Swapping nanobody residues against a Lactobacillus HTH protein

The target was an HTH domain-containing protein from Lactobacillus: MLNTEQKLNKTELATALHVSQTTLWRAIKENKKKAKKYNLHRCPEHATYSTGRKYFYAREMEIWLDEISNFVPDK

The starting nanobody, numbered sequentially along its chain, was: QVQLVESGGGLVQPGGSLRLSCAASRSTISGYRVGWYRQAPGKERESVASHSQLGRTNYADSVKGRFTISRDNAKNTVYLQMNSLKPEDTAVYYCTTSLFGEKPRSWGQGTQVTVSS

Co-folded model of the target and the binder:
């Protein structure tokens, strides 16, 4: 089982989730739009002050991707 | 793309158990969220259980504690263990694959489960 405490870049995240980078990037992009539109949880991407480079944890990213994708607005 | 074939359905008495299997081919299931849906006559299909790429599971409230979803990526197979079956569990059960919570992209043909005295 993948250790969800590992700091992953985008490429490593795609590998951890068993998907292509293109599929992952598209899903993240679409979920960010949806989350902003409906004021949902932000993408759990992380960065250090010194570089601004993003890193990810696989388990929380999978949870976020599923939650936002499955969100259905009220009528 | 992914081809799915369900099996293991049948007629069972209330309180009984069944184990459904779903054999996948033409592609691996490791990159997909897998799941089971069911449809009773005259009703919409409803999600029963899902199993994420990293092993997280979700269940419909009506089946929690009674049903267990699992997968074996090496055998390219999805399972649904159904215990303490009730007449309201009667339905055609479908195995599915999807990405990140999208509507299922692939469906099997379904397997009938009938719970009746």

Every structure and outcome here was predicted by computer, and none was measured.

The first variant combined Ser30Asp, Ser52Ala and Gly101Tyr, and the model judged it less likely to bind than the start. Ser52 in the nanobody's CDR2 had hydrogen-bonded to target Glu62, while Ser30 and Gly101 had only grazed target His18 and Ser69, respectively. The variant could not be placed reliably. Alanine's lack of a hydroxyl was one possible cause, but the added charge or bulk could also have mattered. The start remained the current lead.

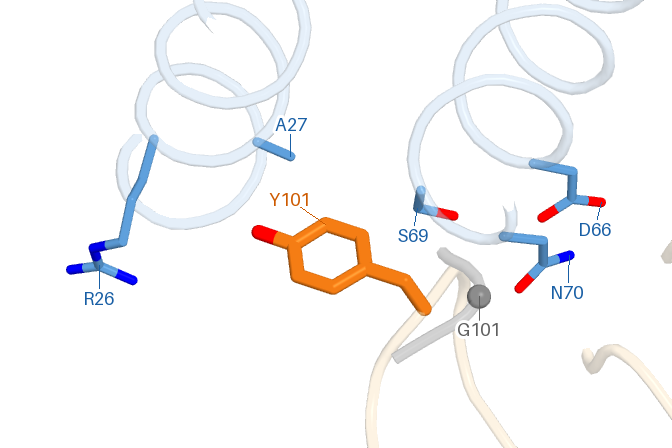
Gly101Tyr near target Asp66, Ser69 and Asn70, with the old side chain gray, the new one orange and target residues blue. The close-ups each come from a single predicted structure, whose polar contacts are dashed; the discussion ignores those that don't recur across predictions.

Ser30Arg and Gly31Ser, both in CDR1, increased predicted affinity. The old residues had skimmed the target around His18. Now Arg30 lay against that histidine and Ser31 hydrogen-bonded to its backbone, while the nanobody's Leu99 gained contact with target Thr23. A longer side chain and a new hydroxyl probably helped CDR1 reach this target loop. Both swaps entered the current lead.

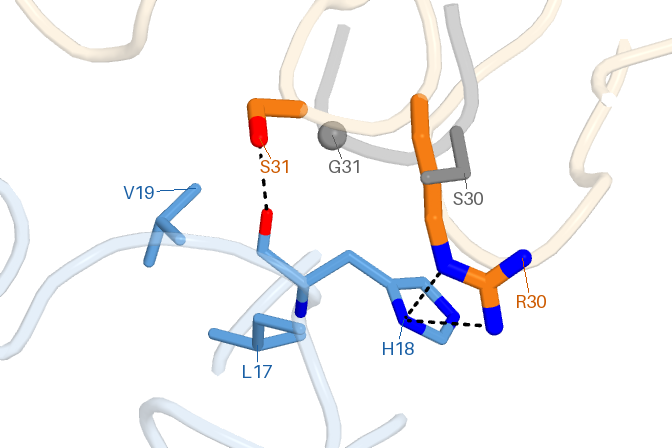
Gly31Ser and Ser30Arg beside target Leu17, His18 and Val19.

Leu54Glu with Phe100Met was predicted to be very damaging and was dropped. Leu54 had rested against target Leu17, Ala58 and Glu62, and Phe100 in CDR3 against target Leu17, Val19, Glu62 and Leu65. No dependable arrangement emerged for the variant. A glutamate beside Glu62 could have been repelled, and flexible methionine may have covered the hydrophobic patch less well than a ring.

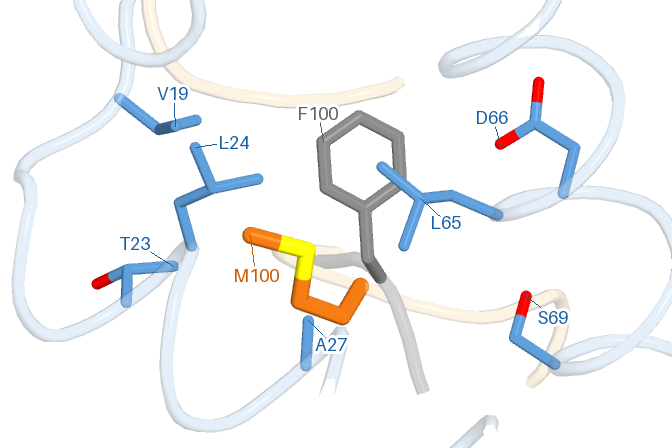
Phe100Met laid onto the earlier pose, near target Val19, Ala27 and Leu65.

Ser52Ile, Gln53Arg and Arg56Leu together sharply decreased predicted affinity and were not kept. All three old CDR2 residues had hydrogen-bonded to target Glu62, and Arg56 had also formed salt bridges with target Glu62 and Asp66. The new contacts were uncertain, but isoleucine and leucine offered neither a hydroxyl nor a charge to those acids. The effect of Gln53Arg could not be separated out.

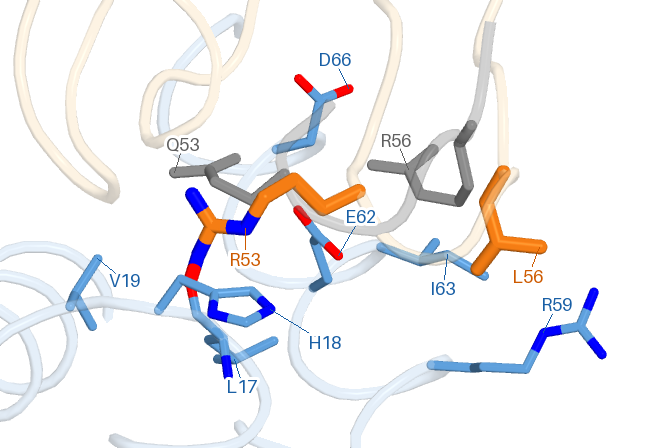
Gln53Arg and Arg56Leu with target Leu17, Glu62 and Asp66.

With Leu54His and Gly101Ala, the nanobody was far less likely to bind, by the model, so the current lead stood. Leu54 had sat against target Leu17 and Ala58, and Gly101 had brushed target Asn31 and Ser69. The model found no convincing placement afterward. Polar histidine may have suited the leucine's site poorly, though alanine could also have altered the CDR3 backbone.

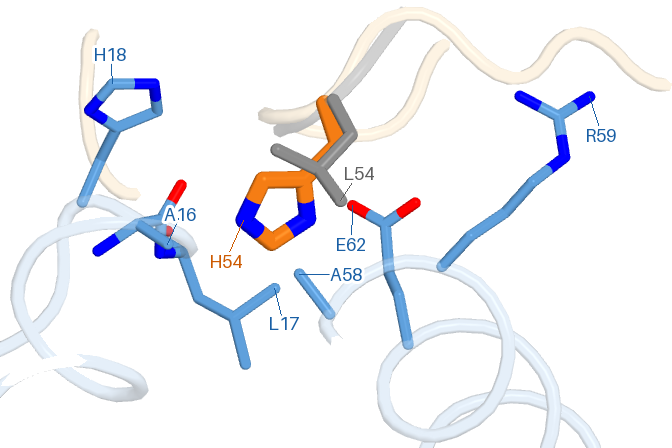
Leu54His laid onto the earlier pose, near target Leu17, Ala58 and Glu62.

Next came Arg30Ser and Ser31Asn, which lowered predicted affinity steeply and were discarded. Arg30 had leaned on target His18 and Ser31 had bonded to its backbone. Shortening one side chain and reshaping the other plausibly loosened that hold, although the variant's position was too uncertain to confirm it.

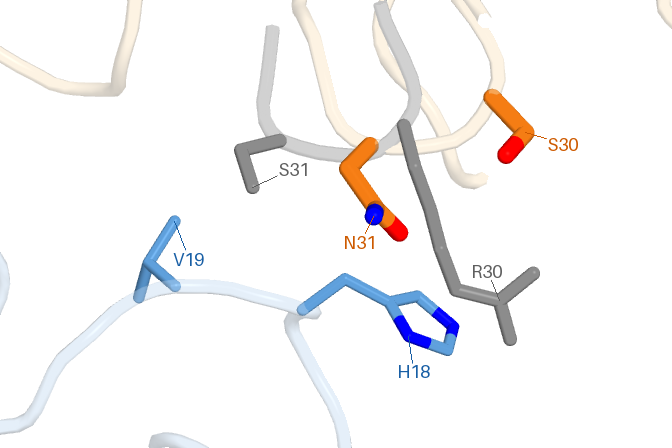
Ser31Asn and Arg30Ser next to target His18 and Val19.

Ser31Ile, Gln53Arg and Leu99Ile were predicted to be highly advantageous as a set. Gln53 had bonded to target Glu62 through its own backbone. Arg53 instead formed a salt bridge with that glutamate, hydrogen-bonded to the backbone of target Leu17, and used its own backbone to bond to target Asp66. Ile99 touched target Val19 as well as Thr23, and Ile31 lay against target His18 in place of serine's hydrogen bond.

Neighboring nanobody residues changed partners too. Ser52 switched from target Glu62 to Asp66, Leu54 left target Leu17 and gained Ile63 and Asp66, and Arg30 lost target His18. Arginine's reach and charge probably suited the acidic helix, but no swap was isolated, and Gln53Arg had earlier fared badly when Ser52 and Arg56 were replaced alongside it. This variant became the current lead.

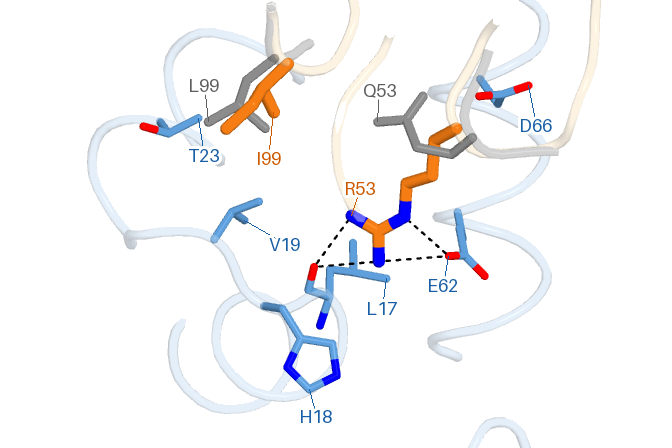
Gln53Arg and Leu99Ile near target Val19, Thr23, Glu62 and Asp66, with the old nanobody laid onto the new pose.

Gly101Ser and Glu102Asn in CDR3 made binding more likely, by the model. Ser101 hydrogen-bonded to target Glu30, where glycine had merely skirted target Ser69. Asn102 gave up glutamate's salt bridge to target Arg26 and only brushed target Glu30, Lys34 and Ser69. The nanobody's Phe100 gained target Asp66 and lost Ala27, while its Ile31 eased off target His18 and its Arg105 lost a bond to target Thr23. The new hydrogen bond, perhaps with less negative charge near Glu30, apparently outweighed the losses. Both swaps were carried forward.

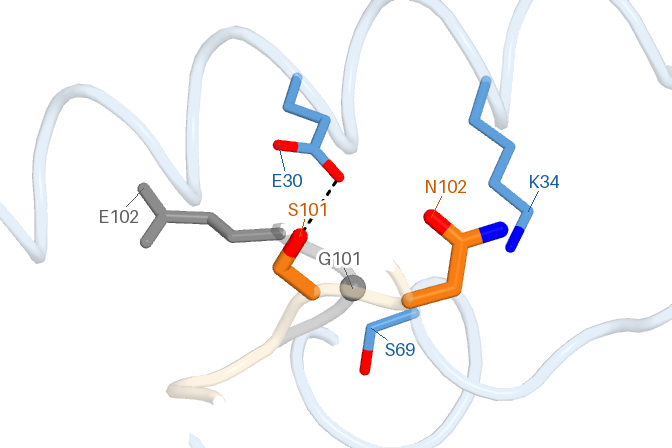
Glu102Asn and Gly101Ser near target Glu30, Lys34 and Ser69, with the old nanobody laid onto the new pose.

Ser52Gly plus Arg53Lys decreased predicted affinity, and neither was retained. Glycine lost serine's hydrogen bond to target Asp66 and its close contact with target Asn70. Lys53 kept the salt bridge to target Glu62 and the backbone bond to Asp66, but no longer bonded to target Leu17. This suggested that CDR2 needed specific hydrogen bonds as well as positive charge.

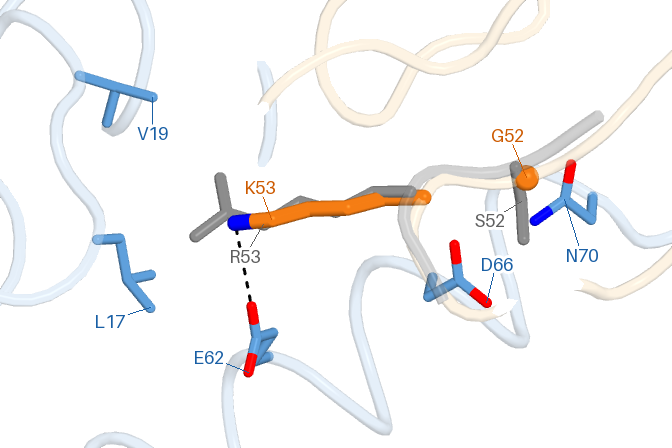
Arg53Lys and Ser52Gly among target Leu17, Glu62, Asp66 and Asn70.

The variant with Arg33Tyr, Leu54Lys and Phe100Ser was much less likely to bind in the model and was set aside. Arg33 in CDR1 had hydrogen-bonded to target Asn70, Leu54 had nestled against target Glu62, Ile63 and Asp66, and Phe100 had covered target Leu65 and Asp66. No trustworthy complex resulted. Lost hydrophobic surface was a plausible cause, and placing lysine near the acids did not rescue the combination.

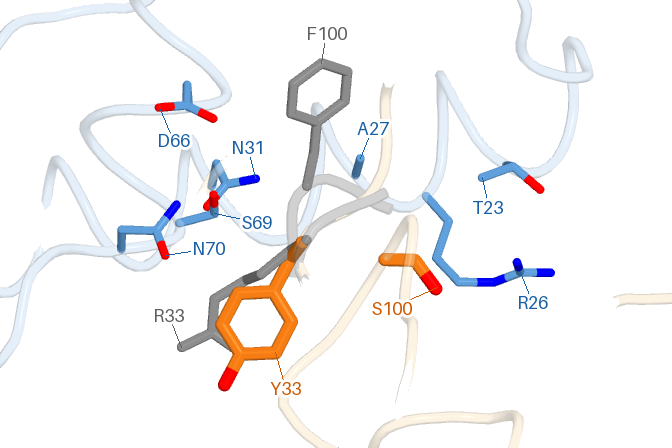
Phe100Ser and Arg33Tyr laid onto the earlier pose, near target Asn31, Asp66 and Asn70.

Arg33His, Asn58Phe and Ile99Ser were predicted to be severely damaging, leaving the current lead unchanged. Arg33 and Asn58 had both hydrogen-bonded to target Asn70, and neither replacement did. Phe58 in CDR2 hardly met target Val72 despite its size, and Ser99 kept only faint contact with target Val19 and Thr23. The nanobody's Ser101 also lost its bond to target Glu30. New contacts by nanobody Ile31 and Phe100 evidently did not compensate.

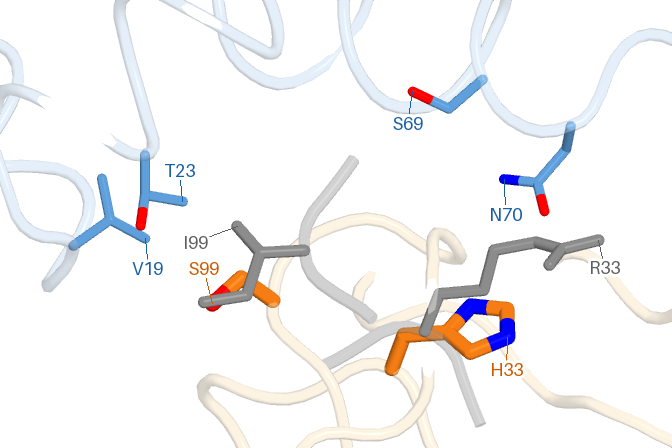
Ile99Ser and Arg33His with target Val19, Thr23 and Asn70.

Pairing Ile31Leu with Leu54His cut predicted affinity greatly, and the pair was rejected. Leu31 met target His18 more closely than isoleucine had, but His54 lost leucine's snug fit against target Glu62, Ile63 and Asp66. Nanobody positions 52, 53 and 54 all lost their hydrogen bonds to Asp66. Histidine may therefore have unseated this stretch of CDR2, consistent with the earlier variant that contained it.

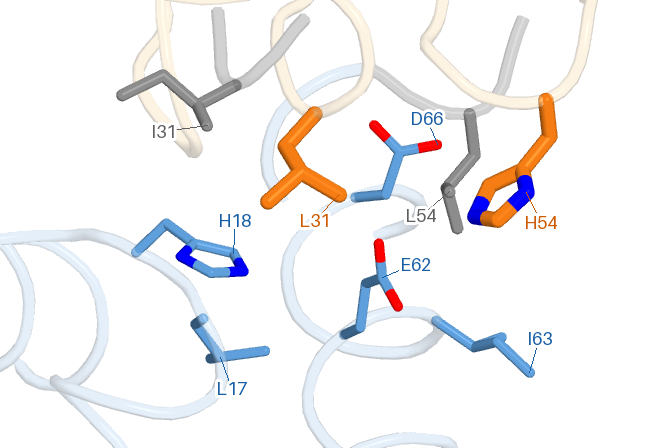
Leu54His and Ile31Leu beside target His18, Glu62, Ile63 and Asp66.

Ile31Gly and Asn102Arg left the nanobody far less likely to bind, by the model, and were not adopted. Both old residues had touched the target only lightly. Gly31 still did, but Arg102 engaged target Asn70 and the whole nanobody shifted. Its Arg33 moved from target Asn70 to Asp66, and its Ser52 from target Asp66 back to Glu62. Even peripheral positions thus seemed able to redirect the central contacts.

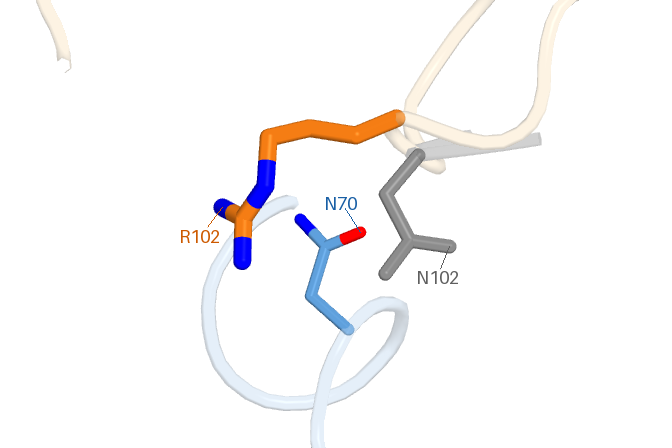
Asn102Arg at target Asn70, with the old nanobody laid onto the new pose.

For Arg53Trp, Leu54Asn and Ser101Tyr, the prediction was a large loss of affinity, so the current lead held. The variant had no well-defined position on the target. Tryptophan could not reproduce Arg53's salt bridge to target Glu62, asparagine offered less hydrophobic surface to target Ile63, and tyrosine was perhaps too long to mimic Ser101's bond to target Glu30.

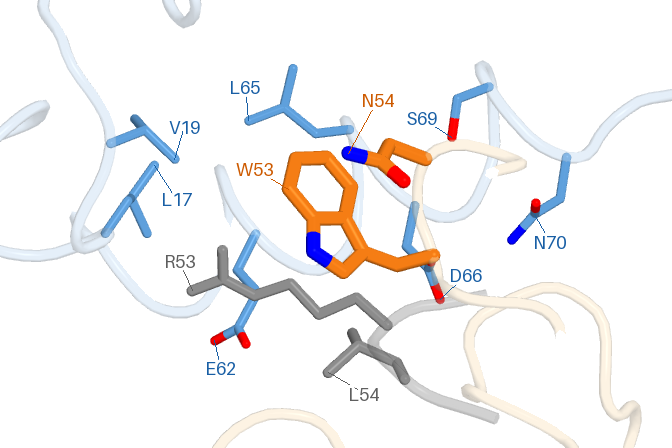
Arg53Trp and Leu54Asn near target Leu17, Glu62 and Asp66.

Ile31Gly, Arg53Gln and Arg105Pro were predicted to do heavy damage and were left behind. Ile31 had grazed target Leu17 and His18, Arg53 had paired with target Glu62, and Arg105 in CDR3 had sat near the similarly charged target Arg26. The model could not settle on a complex. Any relief of repulsion was presumably outweighed by the lost salt bridge or by the effects of glycine and proline on loop shape.

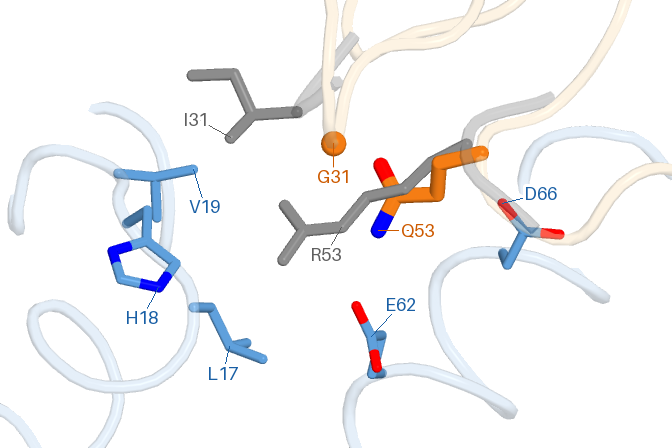
Arg53Gln and Ile31Gly laid onto the earlier pose, near target Leu17, His18 and Glu62.

Arg53Asn, Arg56Ser and Ile99Val brought a large decrease in predicted affinity and were not kept. Val99 preserved the contacts with target Val19 and Thr23. Asn53, however, made a hydrogen bond to target Glu62 in place of the salt bridge and lost the bond to target Leu17. Ser56 lost arginine's salt bridge to target Asp66 and its contact with target Glu67. Removing positive charge opposite this acidic helix was the likeliest explanation.

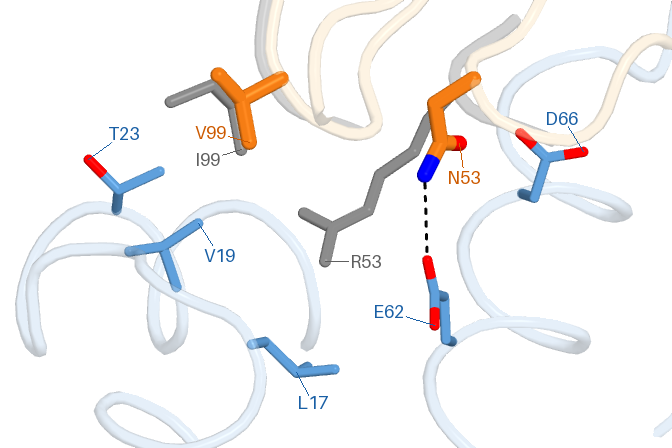
Arg53Asn and Ile99Val with target Val19, Thr23, Glu62 and Asp66.

The best design overall carried Ser30Arg, Gly31Ile (by way of serine), Gln53Arg, Leu99Ile, Gly101Ser and Glu102Asn. It had a confidently modelled interface and far higher predicted affinity than the start. Its sequence was: QVQLVESGGGLVQPGGSLRLSCAASRSTIRIYRVGWYRQAPGKERESVASHSRLGRTNYADSVKGRFTISRDNAKNTVYLQMNSLKPEDTAVYYCTTSIFSNKPRSWGQGTQVTVSS

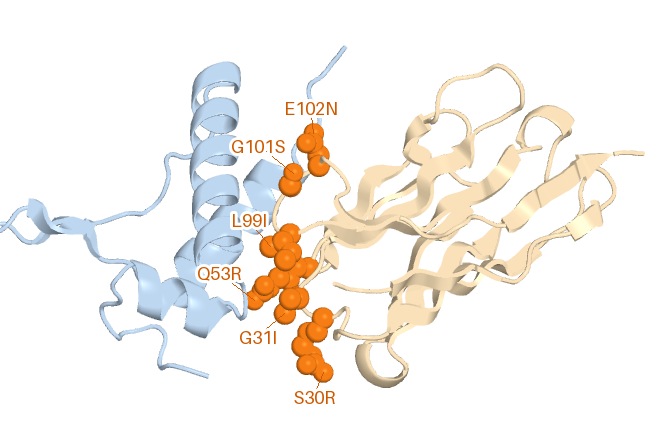
The final complex, with the target pale blue, the nanobody pale orange and side chains that differ from the start as orange spheres.

The predictions favored a CDR2 matched to the target's acidic helix: Arg53 and Arg56 for salt bridges to target Glu62 and Asp66, a small hydroxyl at Ser52, and hydrophobic Leu54 against target Ile63. Beside these, the nanobody's Arg33 and Asn58 supplied hydrogen bonds to target Asn70. In CDR3 they favored aliphatic Ile99 on target Val19 and Thr23, aromatic Phe100 on target Leu65 and Asp66, and small, polar Ser101 facing target Glu30, followed by neutral Asn102.

They disfavored variants that removed the CDR2 arginines, made position 54 polar or charged, replaced Phe100, or put tyrosine at 101, as well as those that returned position 31 to glycine. Because swaps always came in groups, these preferences were inferred from combinations and not established for any single residue.